Nanobody substitutions against Betabaculovirus ORF5

The target was ORF5 from Betabaculovirus, possibly a single domain of it: MDIIFDYEEQVEWNKLQDLHIYIKNNLDIDDVIKNLIDTIIKGLTEMINKENKKEILKNIGQLLQNTKDSYEREQQKNL

The starting nanobody, numbered sequentially along the chain: QVQLQESGGGLVQAGGSLRLSCAASGNTSSTNYYGWYRQAPGKEREFVAAIILGEYTVYADSVKGRFTISRDNAKNTVYLQMNSLKPEDTAVYYCASDIIGYWGQGTQVTVSS

In silico complex, binder last:
């Protein structure tokens, strides 16, 4: 199902896609975990409707930020 | 920061069932992801199941149809119902509150044939 965003929502979606790409390209995580992240983002996106659109975008952003933060904590344990 | 404690592991015969629990405490209000992972001796960590937004569930292919993840928001507890257990399910099971995960001490599940 195609998701239609207004201008502000499209800007926010693009920021989330940039964070997602950053995680995949810059964090040293295995492909199984990368594919899981992709699967979860796709599933959340498929849940989007008119009423929950902003909430789901916020939760995708939170999920991606938590992933990055968790990676950084794990790197500190290995120092 | 969320603290997680796994419980419910044990020894069970093949074909049997177990229910694992993951009690969450601390700052749980911002957490929208819970997952179960497992690690058998000599093997890499393996994703088992996740629940997102308390509703959306994702399963590894090897457990789909046999395992069910659920959440009780009133108790801040996530469950993994494991049915039709196989010896291949033998592992330490870990709960995590994000995709990469905090790895607690885990709970041992042993399935005998």
């Amino acid at each position: 199902m195609d998701i239609i965003f207004d201008y502000e929502e499209q800007v926010e979606w693009n920021k989330l896609q940039d964070l997602h790409i950053y995680i995949k390209n810059n964090l040293d995580i295995d492909d199984v975990i990368k594919n899981l992240i992709d699967t979860i983002i796709k599933g959340l996106t498929e849940m989007i409707n008119k009423e929950n659109k902003k909430e789901i975008l916020k939760n995708i952003g939170q999920l991606l930020q938590n992933t990055k933060d968790s990676y950084e904590r794990e790197q500190q344990k290995n120092l | 920061q969320v603290q997680l404690q796994e419980s419910g592991g044990g020894l069970v015969q093949a074909g049997g069932s177990l229910r694992l629990s993951c009690a969450a405490s601390g700052n749980t209000s911002s957490t929208n992801y819970y997952g179960w992972y497992r690690q058998a001796p000599g093997k890499e960590r393996e994703f088992v199941a996740a629940i997102i937004l308390g509703e959306y569930t994702v399963y590894a292919d090897s457990v789909k149809g046999r395992f069910t993840i659920s959440r009780d928001n009133a108790k801040n507890t996530v469950y993994l119902q494991m049915n039709s257990l196989k010896p291949e399910d033998t592992a330490v099971y870990y709960c995590a509150s994000d995709i990469i995960g905090y790895w607690g001490q885990g709970t041992q599940v042993t399935v005998s044939s």

All structures and binding effects described here were computed, and none was measured.

Round 1 made Asn32→Lys in CDR1 and Ile99→Phe in CDR3 of the starting template. Asn32 had grazed the target's Gln62 and Leu63, while Ile99 lay against its Leu36, Ile37, Ile40 and Leu63. Predicted affinity held about level, and the template was kept. Phe99 covered the same hydrophobic patch and Lys32 reached the target's Asn59 and Leu63, but the pose shifted and the binder's Asp98 lost its hydrogen bond to the target's Ser70. Gains and losses may have cancelled.

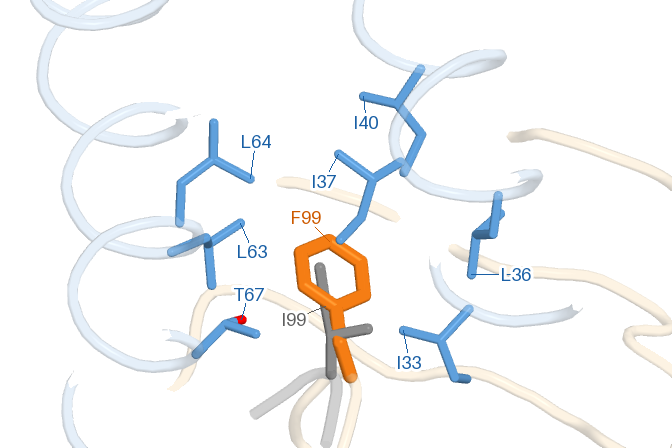
Ile99→Phe near the target's Leu36, Ile37, Ile40 and Leu63, with the old side chain gray, the new one orange and target residues blue. In every panel, a dashed line is a polar contact in that particular model; some don't hold up in repeat predictions, and the text doesn't count them.

Round 2 paired Tyr33→Met in CDR1 with Ile99→Tyr. Both original residues rested on the target's Ile40 and Leu63, with Ile99 also covering Leu36 and Ile37. The variant underperformed in silico and was dropped. It gave no reliable pose, so one can only suspect that losing a rigid ring or bringing a hydroxyl to this greasy patch was costly.

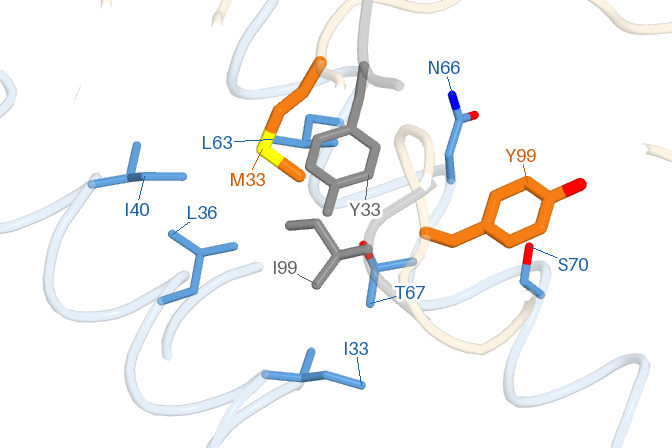
Ile99→Tyr and Tyr33→Met with the target's Leu36, Ile40 and Leu63.

Round 3 tried Thr31→Leu and Tyr33→Ile in CDR1. Thr31 had no lasting contact, whereas Tyr33 met the target's Ile40 and Leu63. Predicted affinity fell, leaving the template in place. The binding mode was uncertain, but a short, branched isoleucine may have been a poor stand-in for tyrosine's broad face.

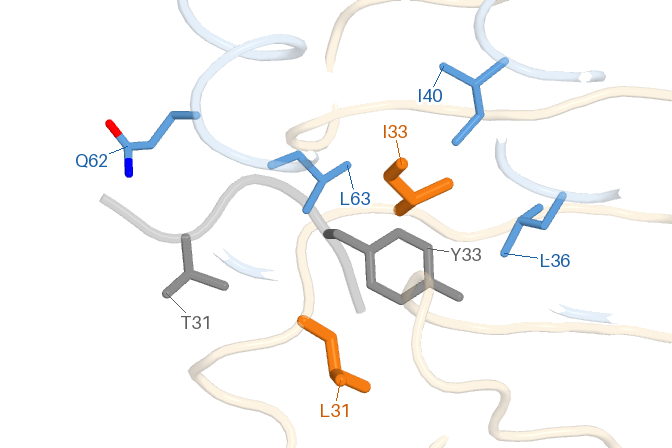
Tyr33→Ile and Thr31→Leu with the target's Leu36, Ile40, Gln62 and Leu63.

Round 4 combined Tyr33→Ser with Tyr56→Asn in CDR2, replacing the rings that touched the target's Ile40 and Leu63, and its Met47, respectively. This design was inferior by the score and was discarded. Again no dependable pose emerged. Small polar side chains probably offered too little surface to these hydrophobic partners.

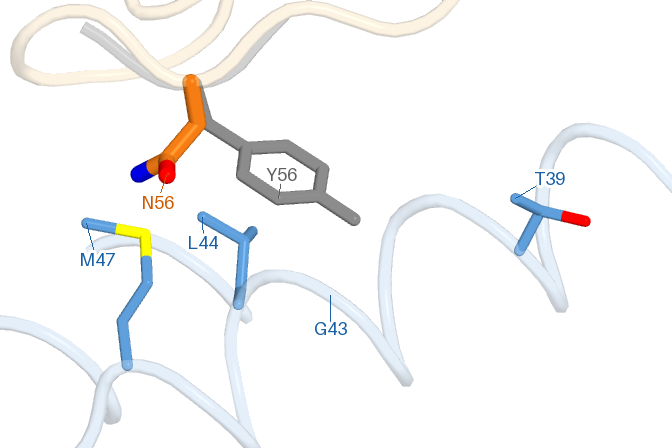
Tyr56→Asn, laid onto the template's pose, near the target's Gly43, Leu44 and Met47.

In round 5 the substitutions were Thr57→Lys in CDR2 and Ile100→Tyr in CDR3. Thr57 made no consistent contact, and Ile100 sat against the target's Thr67 and Tyr71. Predicted affinity rose, and the variant became the template. In a shifted pose, Tyr100 kept both partners and added the target's Ile29, Ser70 and Glu74, while Lys57 stayed clear. Tyrosine seemed the likelier contributor, since a ring with a polar tip suits such a mixed surface, though the two changes were not separated.

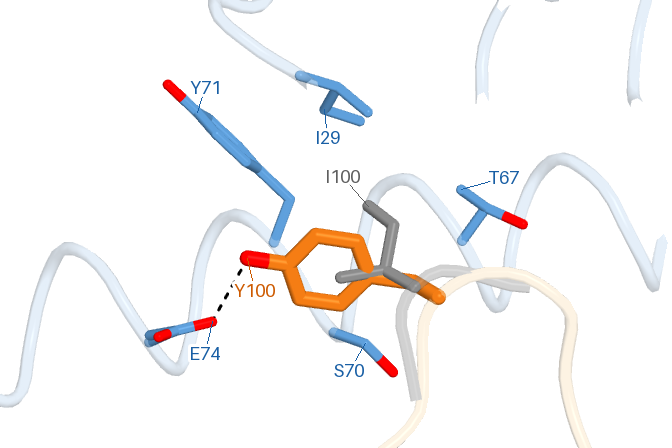
Ile100→Tyr among the target's Ile29, Thr67, Ser70, Tyr71 and Glu74.

Round 6 introduced Asn32→His and Ile99→Asn. In the new template, Asn32 brushed the target's Asn59 and Leu63, and Ile99 pressed against its Ile33, Leu36, Ile37 and Ile40. The pair underperformed in silico and was not kept. His32 met the target's Gln62 and hydrogen-bonded to its Asn66, but Asn99 held no stable contact. The pose shifted, and the binder's Arg45 lost its salt bridge to the target's Asp30. A new hydrogen bond apparently could not repay the lost hydrophobic packing.

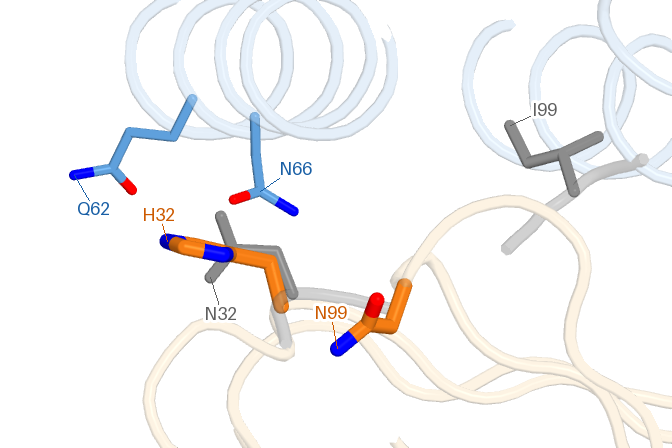
Ile99→Asn and Asn32→His with the target's Gln62 and Asn66, the old binder laid onto the new pose.

Round 7 made Tyr33→His and Tyr100→His. Tyr33 had been touching the target's Leu63, and Tyr100 its Ile29, Thr67, Ser70, Tyr71 and Glu74. Predicted affinity fell sharply, so the template stayed. The nanobody adopted a different pose, with His33 on the target's Ile40 and His100 only skimming Ser70 and Glu74. The smaller, more polar rings likely could not fill the space the tyrosines had occupied.

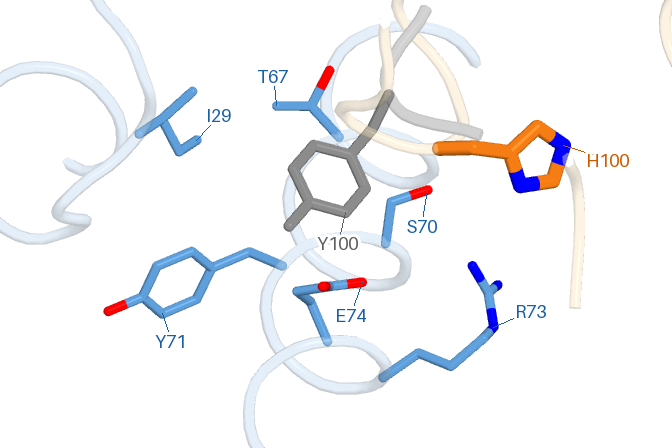
Tyr100→His near the target's Ile29, Ser70, Tyr71 and Glu74.

Round 8 changed the same two residues, with Tyr33→Phe at the contact with the target's Leu63 and Tyr100→Ile at the patch around its Tyr71. By the score the result was inferior, and it was set aside. The pose shifted and Phe33 reached the target's Ile40 and Leu63, but Ile100 retained only Thr67. That suggested the lost reach at position 100 mattered more than the missing hydroxyl at 33.

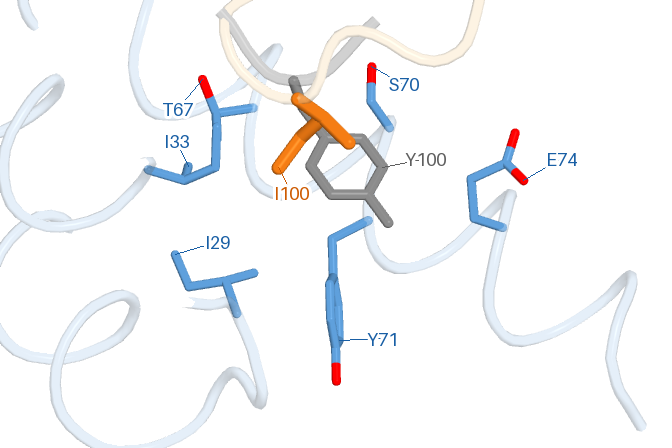
Tyr100→Ile near the target's Ile29, Thr67, Tyr71 and Glu74.

Round 9 brought Asn32→Leu and Tyr56→Phe. Asn32 had only light contact with the target's Asn59 and Leu63, and Tyr56 leaned on its Met47. The variant outperformed the template in silico and replaced it. Leu32 settled against the target's Asn59, Gln62 and Leu63, and Phe56 against Gly43, Leu44 and Met47. The binder's Ile52 and Leu53 also gained contact with that leucine at target position 44. Both substitutions removed polar groups beside hydrophobic helix surfaces, plausibly allowing a closer fit, but neither could be credited alone.

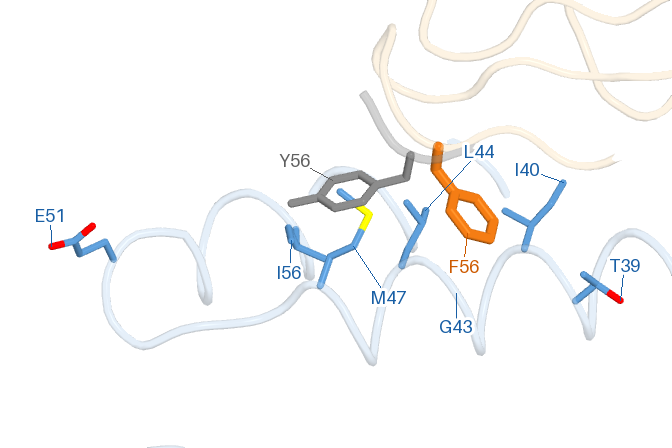
Tyr56→Phe near the target's Gly43, Leu44 and Met47.

Round 10 tested Asp98→Ser and Tyr100→Asp in CDR3. Asp98 had hydrogen-bonded to the target's Ser70, and Tyr100 covered its Ile29, Ser70, Tyr71 and Glu74. Predicted affinity fell steeply, and neither change was kept. No trustworthy pose was found. Likely causes included the missing ring, a broken hydrogen bond and a negative charge placed near the target's Glu74.

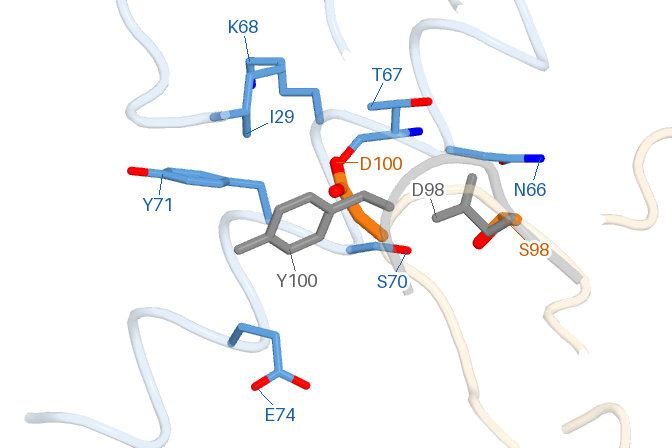
Tyr100→Asp and Asp98→Ser, laid onto the template's pose, near the target's Ile29, Ser70, Tyr71 and Glu74.

Round 11 joined Leu53→Ala in CDR2 to Gly101→Asp in CDR3. Leu53 lay on the target's Leu44 and Asn59, and Gly101 just reached its Ser70. The design was far inferior by the score and was dropped. In a shifted pose, Ala53 barely met the target's Asn59, while Asp101 formed a salt bridge with Arg73 but sat close to the like-charged Glu74. That repulsion, or the loss of glycine's flexibility, may have outweighed the bridge.

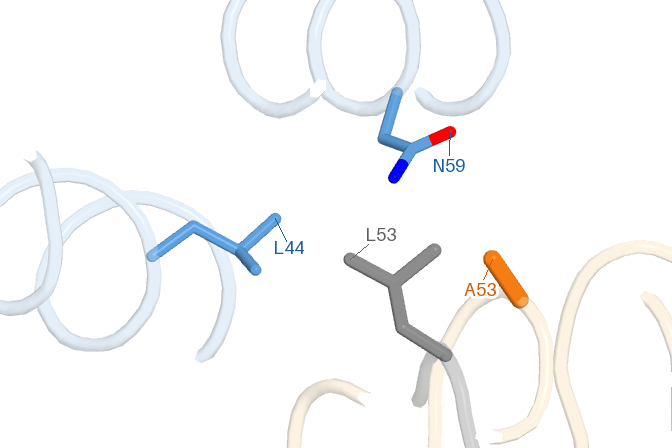
Leu53→Ala near the target's Leu44 and Asn59.

Round 12 made Leu32→Asp and Tyr100→Ile. Leu32 had contacted the target's Asn59, Gln62 and Leu63, and Tyr100 its Ile29, Ser70, Tyr71 and Glu74. The variant underperformed badly in silico, and the template stood. The pose shifted, Asp32 found no steady partner, and Ile100 touched only the target's Thr67 and Tyr71. A short, charged side chain probably favored water over the target's Leu63, compounding the loss of the ring.

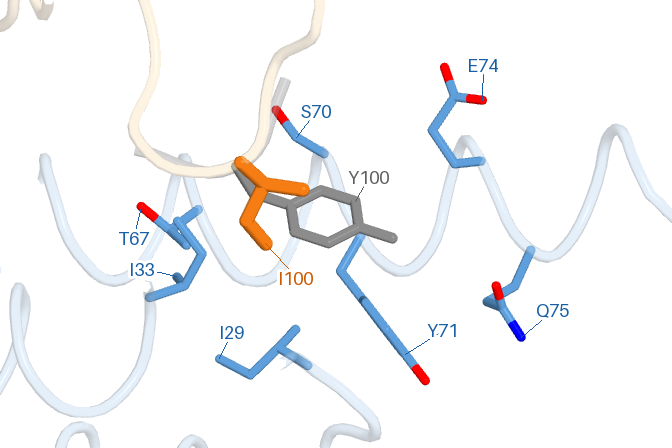
Tyr100→Ile with the target's Ile29, Thr67, Ser70, Tyr71 and Glu74.

Round 13 used Ile52→Pro in CDR2 and Gly101→Gln. Ile52 rested on the target's Ile40 and Leu44, and Gly101 grazed its Ser70. A large fall in predicted affinity followed, and the variant was rejected. Pro52 kept both partners and Gln101 reached the target's Ile33, but the pose shifted and the binder's Leu32 and Leu53 lost contacts. Adding a proline and removing a glycine both restrict the backbone, so either loop may have been distorted.

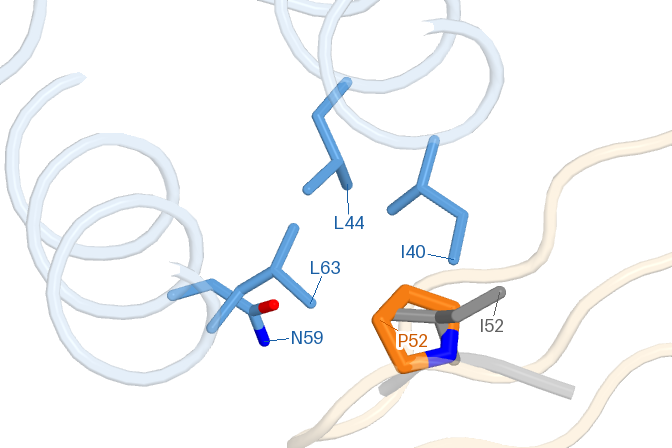
Ile52→Pro near the target's Ile40, Leu44, Asn59 and Leu63.

Round 14 combined Thr31→Ile with Leu53→Ala. Thr31 had no regular partner, while Leu53 touched the target's Leu44 and Asn59. This design was superior by the score and became the template. Ile31 remained unengaged and Ala53 only brushed the target's Asn59, so their own contacts did not explain the gain. Elsewhere some contacts were lost, but the binder's Tyr33, Tyr37 and Phe47 picked up the target's Leu63, Leu36 and Thr39, respectively. Since Ala53 was tolerated here, Gly101→Asp became the stronger suspect for round 11.

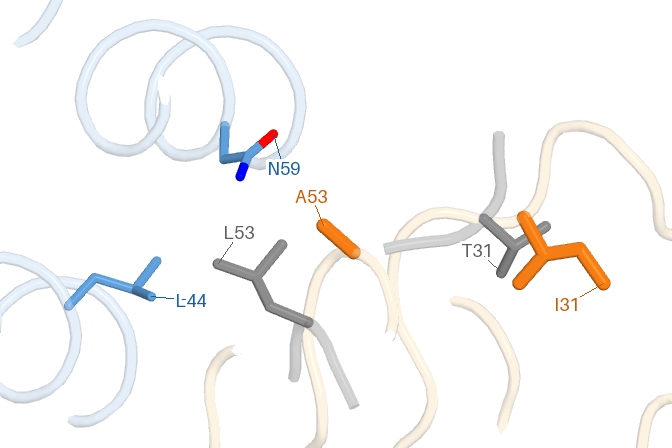
Leu53→Ala and Thr31→Ile with the target's Leu44 and Asn59.

Round 15 tried Leu32→His and Asp98→Gln. Leu32 sat on the target's Gln62 and Leu63, and Asp98 hydrogen-bonded to its Ser70. Predicted affinity fell heavily, so both were discarded. Neither new residue kept a stable contact, and the binder's Tyr33 and Phe47 came off the target's Ile40. Histidine probably suited the hydrophobic contact less well than leucine, and the longer, neutral glutamine did not reproduce the hydrogen bond.

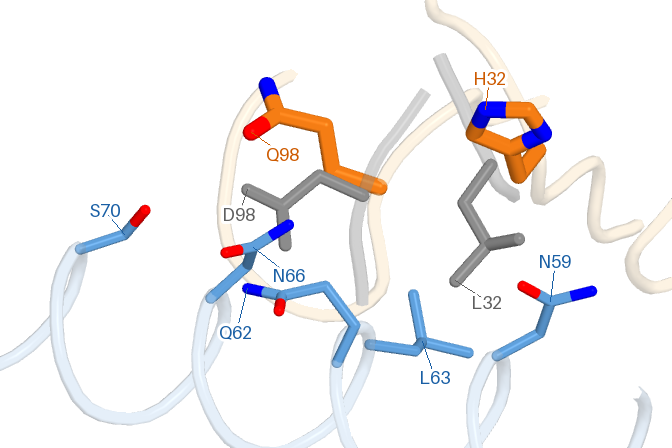
Leu32→His and Asp98→Gln near the target's Gln62, Leu63 and Ser70.

Round 16 made Ile52→Val and Ile99→Arg. Ile52 now touched the target's Leu44, Asn59 and Leu63, and Ile99 its Leu36. The pair underperformed in silico and was not carried forward. Val52 kept only the target's Asn59, Arg99 lay near the target's like-charged Arg73, and the binder's Asp98 lost its hydrogen bond. Reduced hydrophobic packing and charge repulsion may both have contributed.

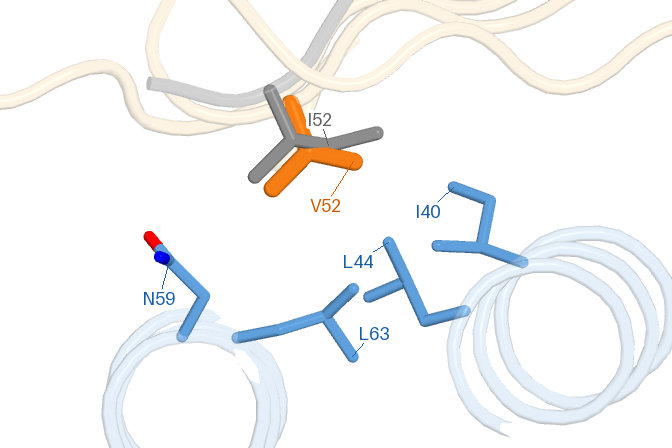
Ile52→Val near the target's Leu44, Asn59 and Leu63.

Round 17 paired Phe56→Leu with Lys57→Ile. Phe56 had spanned the target's Leu44, Met47, Glu55 and Ile56, and Lys57 grazed its Met47. By the score the variant was far inferior, and the template was retained. Leu56 lay instead on the target's Ile40, Gly43 and Met47, Ile57 made no lasting contact, and the binder's Tyr33 and Phe47 lost the target's Ile40. Hydrophobicity alone seemed insufficient at position 56, where a flat ring may fit better, though the lysine could also have mattered.

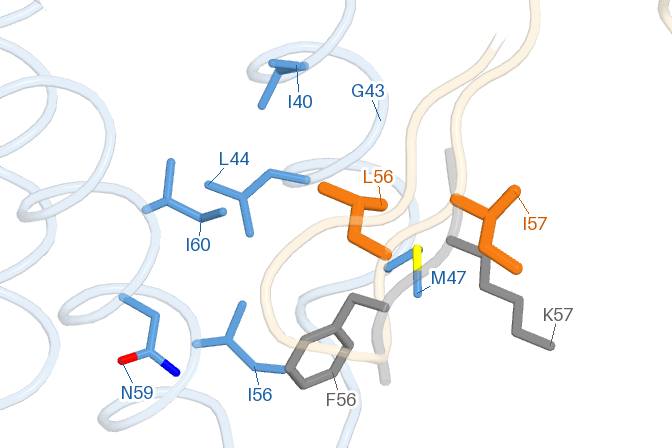
Phe56→Leu and Lys57→Ile near the target's Ile40, Gly43, Leu44, Met47 and Ile56.

The best design came from round 14 and carried Thr31→Ile, Asn32→Leu, Leu53→Ala, Tyr56→Phe, Thr57→Lys and Ile100→Tyr. It far outperformed the starting nanobody in silico, with a confidently modelled interface. Its sequence was: QVQLQESGGGLVQAGGSLRLSCAASGNTSSILYYGWYRQAPGKEREFVAAIIAGEFKVYADSVKGRFTISRDNAKNTVYLQMNSLKPEDTAVYYCASDIYGYWGQGTQVTVSS

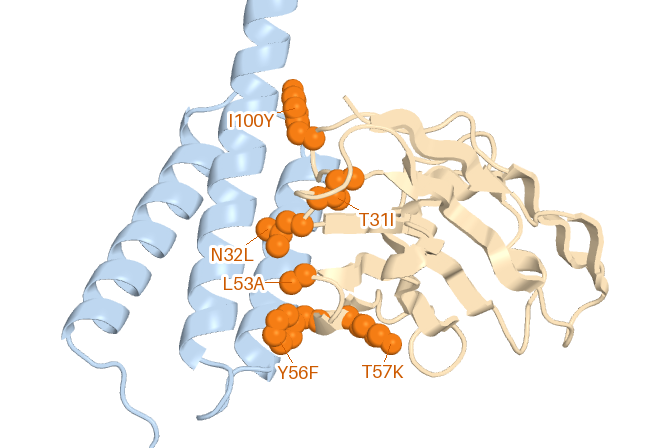
The whole final complex, with the target pale blue, the binder pale orange and side chains that differ from the start as orange spheres.

Although substitutions always came in pairs, the predictions favored broad hydrophobic coverage of the target's Leu36, Ile40, Leu44, Met47 and Leu63. The binder supplied this through Leu32, Ile52, Val58 and Ile99, the rings of Tyr33 and Phe56, and framework Tyr37 and Phe47. Phenylalanine also appeared tolerable at binder position 99, and position 53 did not need bulk. At the polar edge, the predictions favored the binder's Tyr100 across the target's Ile29, Ser70, Tyr71 and Glu74, with Asp98 bonded to the target's Ser70 and Arg45 paired with its Asp30.

On the binder, the predictions argued against replacing Tyr33, shrinking the rings at 56 and 100, putting histidine or aspartate at 32 or a polar residue at 99, and disturbing Ile52, Asp98 or Gly101. They also disfavored placing like charges beside the target's Arg73 or Glu74.